# Changes to an antibody Fv against a Flavobacteriaceae HTH psq-type domain-containing protein

Target (residues written without a prefix): MNTGKKSYQKVTLETKLFVVDQILNGQVSTNFASKKYDVPRTTISYWIRKYSTLVQQNTGMSKNDEIKV

Starting Fv (heavy chain H: and light chain L:, each numbered sequentially): VH: QVQLVQSGAEVKKPGASVKVSCKASGYTFTSYDYHWVRQAPGQGLEWMGTIDPKINIKNYAQKFQGRVSMTRDTSTSTVYMELSSLRYEDTAVYYCARTGDVDDDDDGVEVNDALQYWGQGTLVTVSS VL: QSVLTQPASVSGSPGQSITISCTGTSSDIGDDDVVSWYQQHPGKAPKLMIYEVSKRASGVSSRFSGSKSGNTASLTISGLQAEDEADYYCFSWILNTGYVFGGGTKLTVL

The predicted pose of the binder on its target:
């Protein structure tokens, strides 16, 4: 059966926005984020495509979202 | 069967606004993203923006920032594109398009960005 | 005008193979496998032919194939037929620009 898109329920929206911000600022690579969060590189690239404008317009991403190593 | 049915043709004056609708049927509306693409007469395809109706996140082409608004109504499975401050060069066919399916027996592939299904197009003519 | 460059036109005879290119800058196509190709006949909505660089959409003839090398994606049509005469567009995502179509290529079948 085909679906439209799958959601990684273990990763919150706030974490996705944080990861995108880190990548856009050059702090981490997509490959590093892929390994850290155990999600495909294509999923990280999708988050960038989806959230990059929001992240750049809104700096109110907060708090306790951390990249685990 | 997947269908995207758009609202009918419109004639507008310069400076007006137009709102085009795109009603989805045959699948779960919020499981896909929707793009708006326009094509002026004799010209190529131009991407305008996208909306994720599940979480209501939008991305607009820089050219249209400040003039375009994309919205959705989940109760009617409809996405909308509104373009304001219309100019003669906004005369075009406006398409909505839905993103593609992904294979559900595969972990690791979340999304298919390709525009698999297209609405029939809506001609918007800007004329004095 | 478009940051994705396609030739304005290509032509071929029935039975030949032709290739349409889609070239970005050094960073535009190289990182993601999100290139897709669309066929458009006059007066009709575009039709998805190829997605994720090289995957054929459902119902699309095996005469159509896609590939990527460096910053250039390519659509190849083998065994050219009269109904292949159409406009062809590449579509991708570019950091700091967003989604973008190539300028389009008119294919003429002689």
């Amino acid at each position: 059966m085909n679906t439209g898109k799958k959601s990684y329920q273990k990763v919150t929206l706030e974490t996705k926005l944080f990861v995108v911000d880190q990548i856009l600022n050059g702090q981490v690579s997509t490959n590093f984020a892929s390994k850290k969060y155990d999600v495909p590189r294509t999923t990280i690239s999708y988050w960038i495509r989806k959230y990059s404008t929001l992240v750049q317009q809104n700096t109110g991403m907060s708090k306790n979202d951390e990249i685990k190593v | 069967q997947v269908q995207l049915v758009q609202s009918g043709a419109e004639v507008k004056k310069p400076g007006a606004s137009v709102k085009v609708s795109c009603k989805a049927s045959g699948y779960t509306f919020t499981s896909y993203d929707y793009h708006w693409v326009r094509q002026a007469p004799g010209q190529g395809l131009e991407w305008m923006g996208t909306i994720d109706p599940k979480i209501n996140i939008k991305n607009y082409a820089q050219k249209f920032q400040g003039r375009v608004s994309m919205t959705r109504d989940t109760s009617t499975s409809t996405v909308y594109m509104e373009l304001s401050s219309l100019r003669y060069e906004d005369t075009a066919v406006y398409y909505c398009a839905r993103t593609g399916d992904v294979d559900d027996d595969d972990d690791g592939v979340e999304v298919n960005d390709a525009l698999q299904y297209w609405g029939q197009g809506t001609l918007v003519t800007v004329s004095s | 005008q478009s940051v994705l460059t396609q030739p304005a036109s290509v032509s071929g005879s029935p039975g030949q193979s032709i290739t349409i290119s889609c070239t970005g800058t050094s960073s535009d196509i190289g990182d993601d496998d999100v290139v897709s190709w669309y066929q458009q006949h006059p007066g009709k909505a575009p039709k998805l032919m190829i997605y994720e660089v090289s995957k054929r959409a459902s119902g699309v003839s095996s005469r159509f194939s896609g590939s990527k090398s460096g910053n250039t994606a390519s659509l190849t049509i083998s065994g050219l037929q009269a109904e292949d005469e159409a406009d062809y567009y590449c579509f991708s995502w570019i950091l700091n620009t967003g989604y973008v179509f190539g300028g389009g290529t008119k294919l003429t079948v002689l």

Every structure and outcome here is a computed prediction, not an experimental measurement.

## H:Y32N and L:Y99I

With H:Y32N in CDR-H1 and L:Y99I in CDR-L3, predicted binding is weaker than for the starting design, which remains the reference. There, H:Y32 lies against G4 and L:Y99 against R49. The new complex cannot be modelled reliably, so the cost of losing broad aromatic surfaces is only an inference.

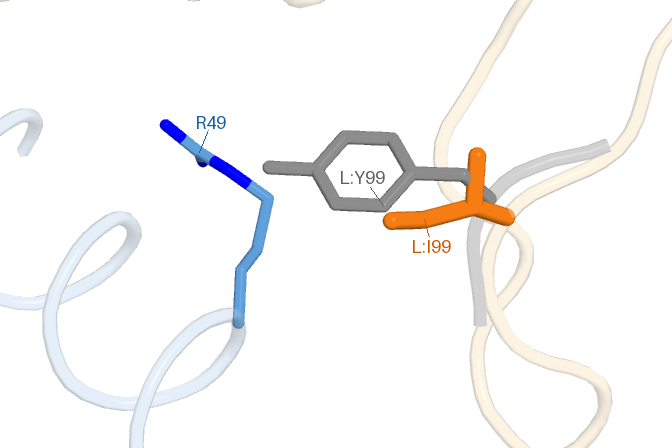
L:Y99I near R49, overlaid on the earlier pose, with the old side chain gray, the new one orange and target residues blue. These views use one predicted model apiece and draw its polar contacts as dashes; the text follows the consensus of the predictions, so the two can differ.

## H:I55V, H:D104N and L:W93F

Combining H:I55V (CDR-H2), H:D104N (CDR-H3) and L:W93F (CDR-L3) gives a design predicted to bind worse. The binder moves: H:V55 loses the contact with Y51, and H:N104 loses the hydrogen bond to the M1 backbone. L:F93 still meets I48 and R49, though with a smaller ring. New salt bridges from H:D106 to K16 and K50 apparently do not compensate.

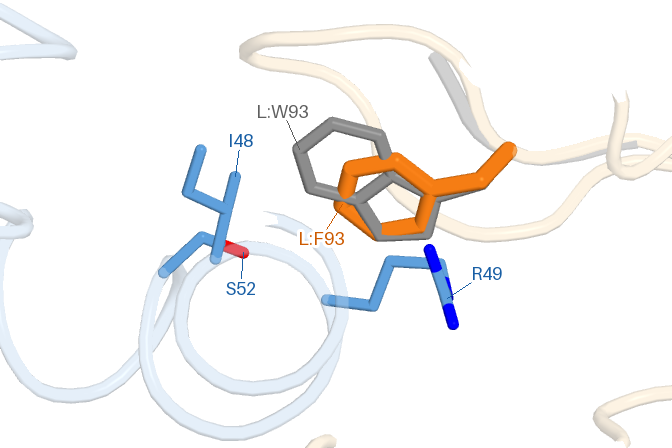
L:W93F beside I48, R49 and S52, with the old binder overlaid on the new pose.

## H:I55R and H:E110K

H:I55R and the CDR-H3 change H:E110K leave predicted binding about the same. H:R55 trades contact with Y51 for a place near the like charges of K16 and K50. H:K110 loses the glutamate's hydrogen bonds to T43 and the K6 backbone, and its packing with Y8 and Y46. In the shifted pose, salt bridges from H:D106 to K16 and L:D33 to R41 may offset these losses. Neither change is kept.

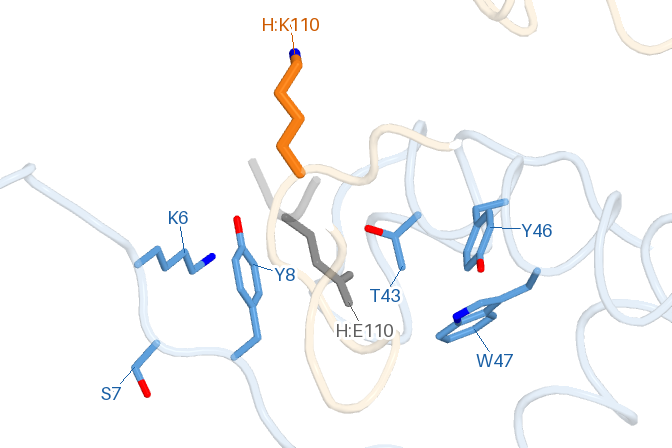
H:E110K with K6, Y8, T43 and Y46.

## H:D104W and L:W93E

The design carrying H:D104W and L:W93E is predicted to bind far worse, and its placement is uncertain. A bulky ring replaces the aspartate that bonds to M1, and a charge replaces the indole covering I48 and R49. Glutamate could in principle pair with R49, but would cover the nonpolar I48 poorly.

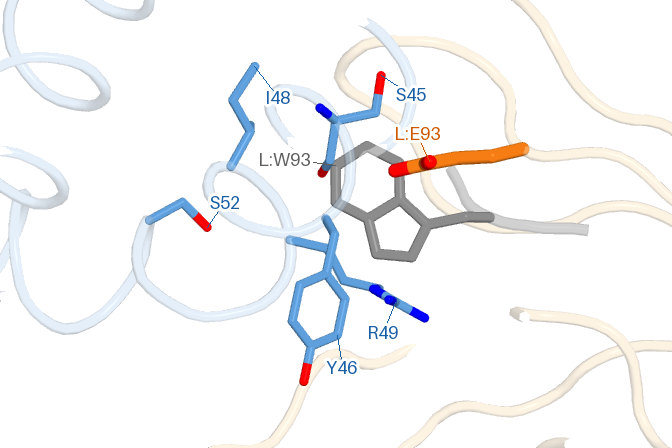
L:W93E near Y46, I48 and R49.

## H:V109D

On its own, H:V109D in CDR-H3 makes little difference to predicted binding and is not retained. The valine only grazes K6 and Y8, whereas the aspartate rests against both and against T43, to which its backbone forms a hydrogen bond. Added contact evidently need not bring a predicted gain.

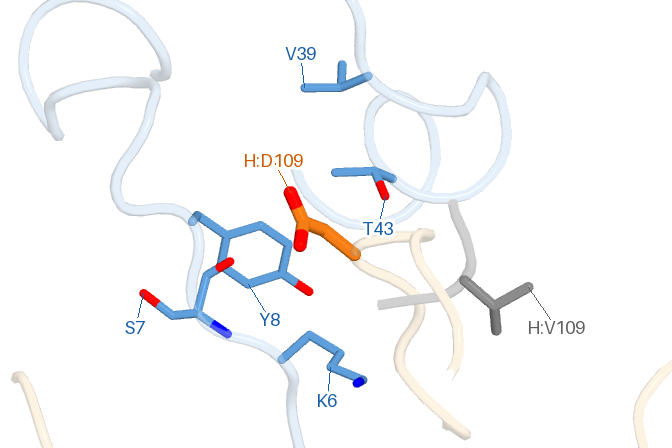
H:V109D near K6, Y8 and T43, with the old binder overlaid on the new pose.

## H:D52F and H:V102H

Predicted binding is essentially unchanged by H:D52F in CDR-H2 with H:V102H in CDR-H3, and the reference stands. H:F52 gives up salt bridges to K5 and K50 but lies against Y46 and K50. H:H102 loses the backbone pairing with T3 and just brushes Y46. The binder repositions, and new salt bridges from H:D105 to K10 and H:D106 to K16 may balance the exchange.

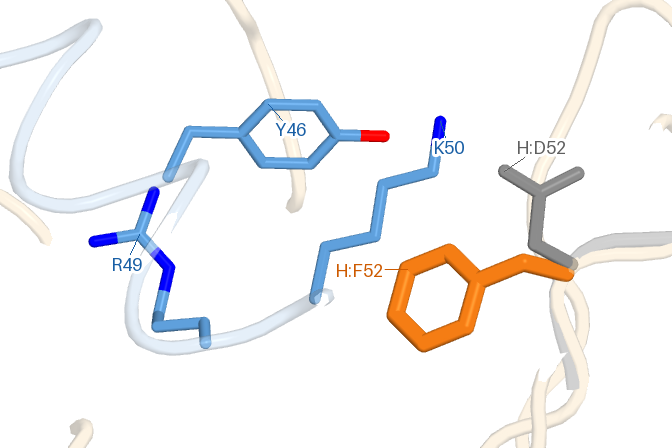
H:D52F beside Y46, R49 and K50, with the old binder overlaid on the new pose.

## H:I57R and H:D103G

When H:I57R (CDR-H2) is paired with H:D103G (CDR-H3), predicted binding is weaker and no dependable pose emerges. In the reference, H:I57 leans on Y51 and the H:D103 backbone bonds to K6. Arginine would bring positive charge near K50, while glycine may loosen the loop; either could be responsible.

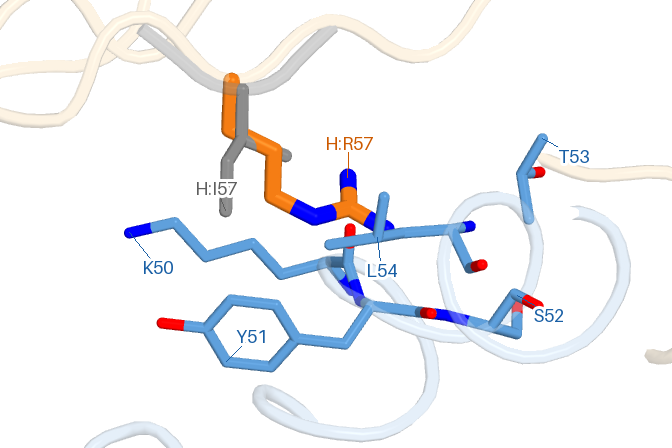
H:I57R near K50 and Y51, overlaid on the earlier pose.

## H:D103E and L:W93L

H:D103E together with L:W93L makes predicted binding much weaker, again without a trustworthy pose. Glutamate preserves the charge at a position that bonds to K6 through its backbone. Leucine is nonpolar but cannot match the indole's flat surface over I48 and R49. The earlier L:W93 replacements make this the likelier cause, although none is tested alone.

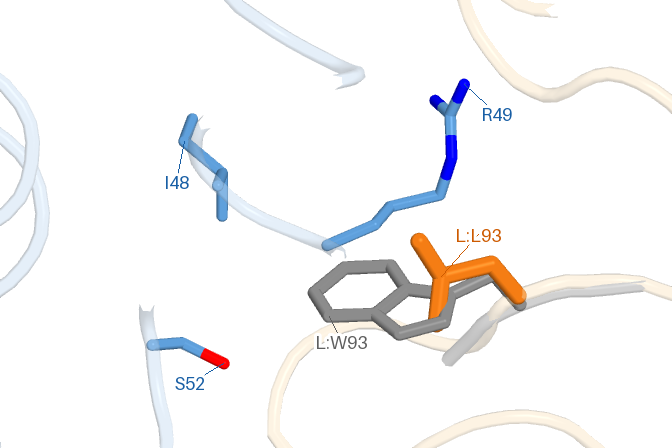
L:W93L near I48, R49 and S52, overlaid on the earlier pose.

## H:K58I

The single CDR-H2 change H:K58I is predicted to bind better, and this design becomes the reference. Neither residue holds a lasting contact with the target, and H:I55 even loses its packing with Y51, so the contacts do not explain the gain.

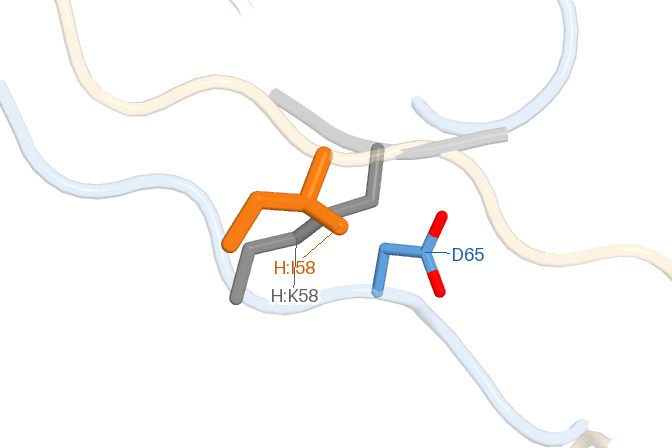
H:K58I with target residue D65.

## H:V102A and L:N96A

Introducing H:V102A and the CDR-L3 change L:N96A yields weaker predicted binding than the new reference. H:V102 pairs with the T3 backbone and touches K6, and L:N96 forms a hydrogen bond to Q56; the alanines keep none of this. As the binder shifts, K5 also loses its links to H:S31, H:D33 and H:D52. Either truncation may contribute.

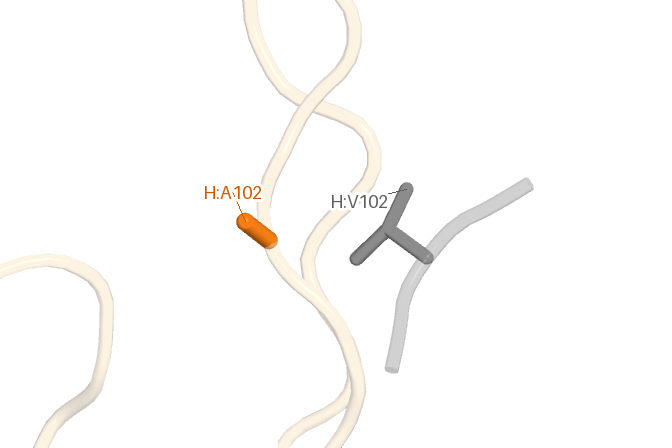
H:V102A, with the old binder overlaid on the new pose and no target residue close enough to draw.

## L:T97L

With L:T97L in CDR-L3, the design is predicted to bind about as well as the reference and is not adopted. Neither side chain engages the target steadily, so the added nonpolar surface appears to have no partner.

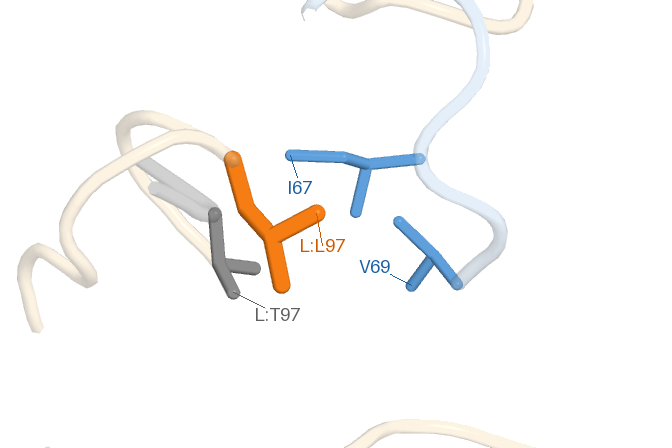
L:T97L with I67 and V69.

## H:I55E and H:G108S

For H:I55E combined with H:G108S in CDR-H3, predicted binding is stronger, and both changes enter the reference. H:I55 makes only glancing contacts, whereas H:E55 forms salt bridges with K16 and K50 and a hydrogen bond to Y51. The carboxylate complements the lysines that the earlier arginine faced with like charge. H:S108, like the glycine, merely skims the target near P40, so glutamate is the more plausible contributor, though it is not isolated.

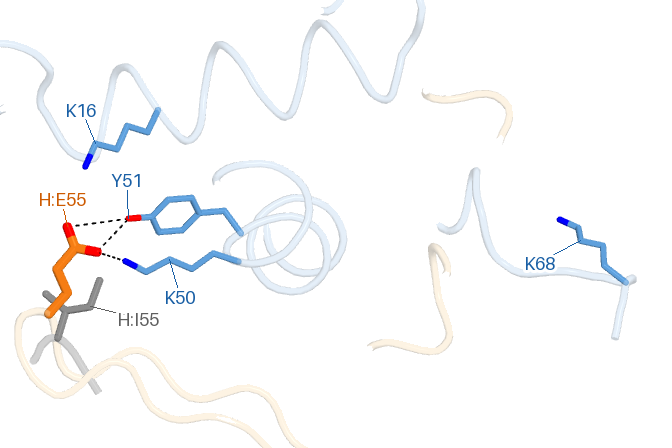
H:I55E among K16, K50, Y51 and K68.

## H:D107E

H:D107E in CDR-H3 leaves predicted binding level with the reference and is dropped. Aspartate grazes Y8, and glutamate grazes K6 and P40. The longer reach produces no salt bridge, suggesting that the charge does little here.

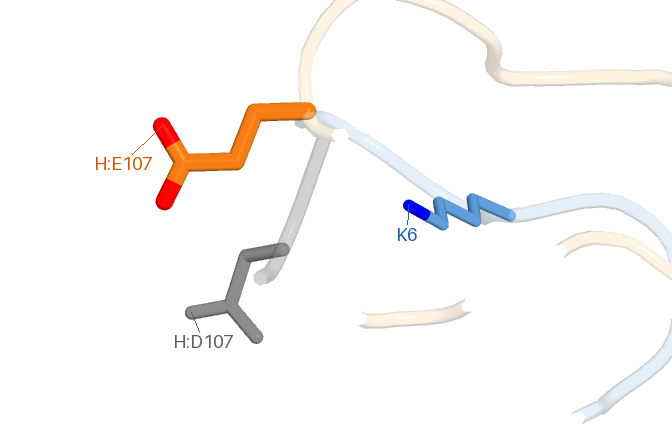
H:D107E near K6, with the old binder overlaid on the new pose.

## H:V102T, H:D107P and H:A114S

A design with H:V102T, H:D107P and H:A114S, all in CDR-H3, is predicted to bind better and becomes the reference. H:T102 lies against Y46, where the valine engaged T3 and G4. H:P107 turns a marginal contact with Y8 into packing, as suits proline beside an aromatic ring. Position H:114 stays clear of the target.

The pose also moves. Contacts with G4 and K5 are lost, H:D33 and H:D104 settle against Y46, and H:D104 forms a salt bridge with K16. The gain may come from this move off the N-terminal tail toward the helices.

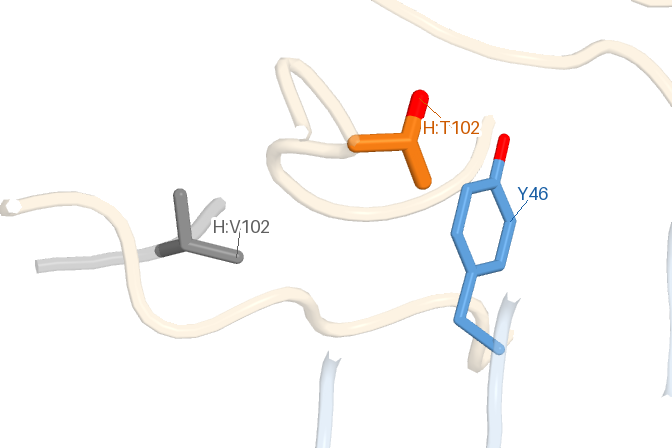
H:V102T beside Y46, with the old binder overlaid on the new pose.

## H:I58K and H:S114A

The reversions H:I58K and H:S114A have no clear effect on predicted binding, so the reference keeps H:I58 and H:S114. Neither position has a stable target contact before or after. Unless the effects cancel, the preceding gain belongs mainly to H:V102T, H:D107P or both, and H:I58 matters little in this background.

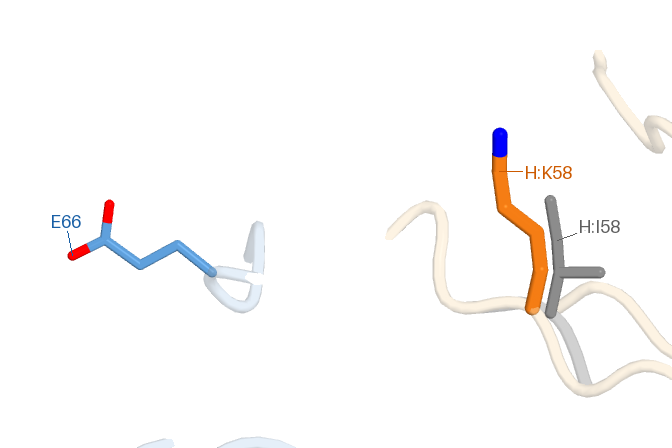
H:I58K with target residue E66.

## L:D32I and L:Y99G

After L:D32I in CDR-L1 and L:Y99G, the design is predicted to bind worse. Both changes remove partners of R49: the aspartate's salt bridge and the tyrosine's packing. L:I32 only brushes S45, and L:G99 makes no lasting contact. In the altered pose R49 meets H:D33 and H:T50, but L:V34 leaves R49, L:W93 leaves I48, and H:E55 loses its bond to Y51. Disruption around R49 thus seems to spread across the interface.

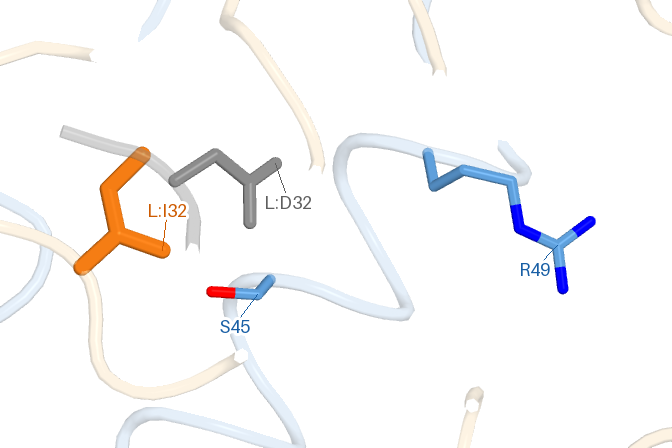
L:D32I near S45 and R49.

## H:I57V and L:L95Y

H:I57V with L:L95Y in CDR-L3 gives similar predicted binding, and neither is carried forward. Valine preserves the nonpolar contact with K50 and Y51. Tyrosine keeps the leucine's contact with L24 and adds a hydrogen bond to Q56, while H:D105 loses its salt bridge to K16. Both positions appear to tolerate replacements that maintain their packing.

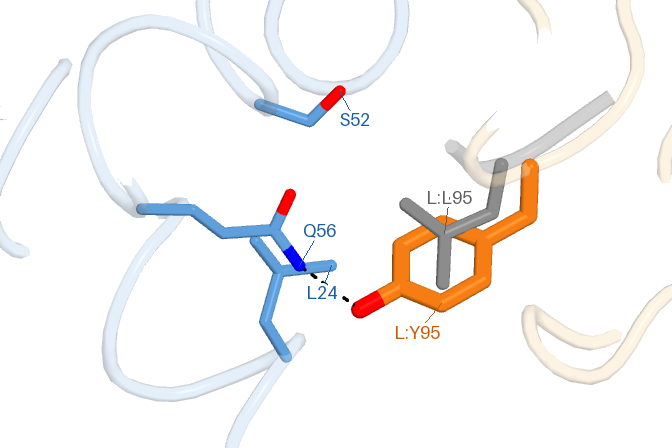
L:L95Y beside L24, S52 and Q56.

## H:D52V, H:P107R and L:Y99V

Under H:D52V, H:P107R and L:Y99V, predicted binding is far weaker. H:V52 still touches K50 but cannot form the salt bridge, H:R107 leaves Y8, and L:V99 meets R49 without an aromatic face. The pose shifts, separating H:D105 from K10 and K16, and L:N96 from Q56. The loss cannot be assigned to one change, particularly as the earlier design with H:D52F gives up that salt bridge without a net penalty.

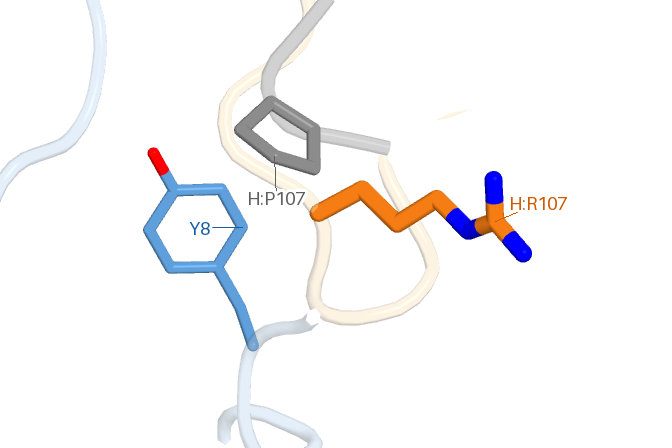
H:P107R with target residue Y8.

## The resulting design

The best design overall carries H:I55E, H:K58I, H:V102T, H:D107P, H:G108S and H:A114S, with the light chain unchanged. It is predicted to bind far better than the start, and its interface is modelled with confidence.

Final sequences: VH: QVQLVQSGAEVKKPGASVKVSCKASGYTFTSYDYHWVRQAPGQGLEWMGTIDPKENIINYAQKFQGRVSMTRDTSTSTVYMELSSLRYEDTAVYYCARTGDTDDDDPSVEVNDSLQYWGQGTLVTVSS VL: QSVLTQPASVSGSPGQSITISCTGTSSDIGDDDVVSWYQQHPGKAPKLMIYEVSKRASGVSSRFSGSKSGNTASLTISGLQAEDEADYYCFSWILNTGYVFGGGTKLTVL

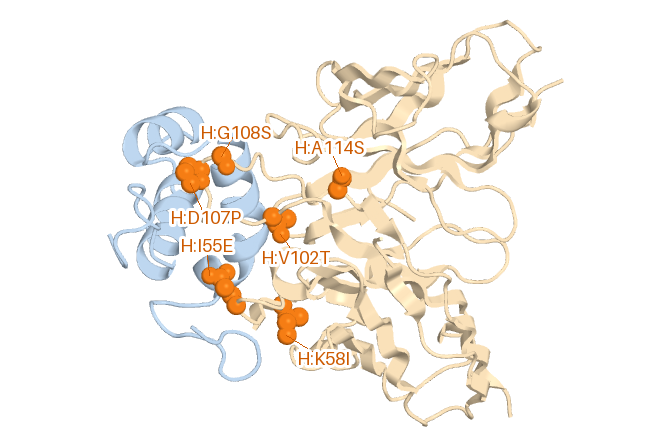
The final complex, with the target pale blue, the binder pale orange and side chains that differ from the start as orange spheres.

## What the target asks of a binder

The predictions favor carboxylates facing the target's basic residues. H:D52 and H:E55 pair with K50, H:D104 and H:D105 with K16, and H:D105 also with K10. H:D113 and L:D32 pair with R49, and L:D33 with R41. Extra negative charge at H:109, or a longer acid at H:107, brings no predicted benefit.

They also favor close packing along the helix from Y46 to Y51. The aromatic L:W93 covers I48 and R49, and L:Y99 flanks R49. H:D33, H:T102 and H:V111 are among the residues surrounding Y46, while a branched nonpolar side chain at H:57 suits K50 and Y51. At the margins, proline at H:107 fits Y8, leucine or tyrosine at L:95 covers L24, and the L:N96 amide bonds to Q56.

The clearest thing to avoid is replacing L:W93 or L:Y99, since every design that does so is predicted to bind worse, though always with other changes present. On thinner evidence, the predictions also disfavor arginine at H:57 or H:107, replacing H:D103 or H:D104, and removing the charge of L:D32.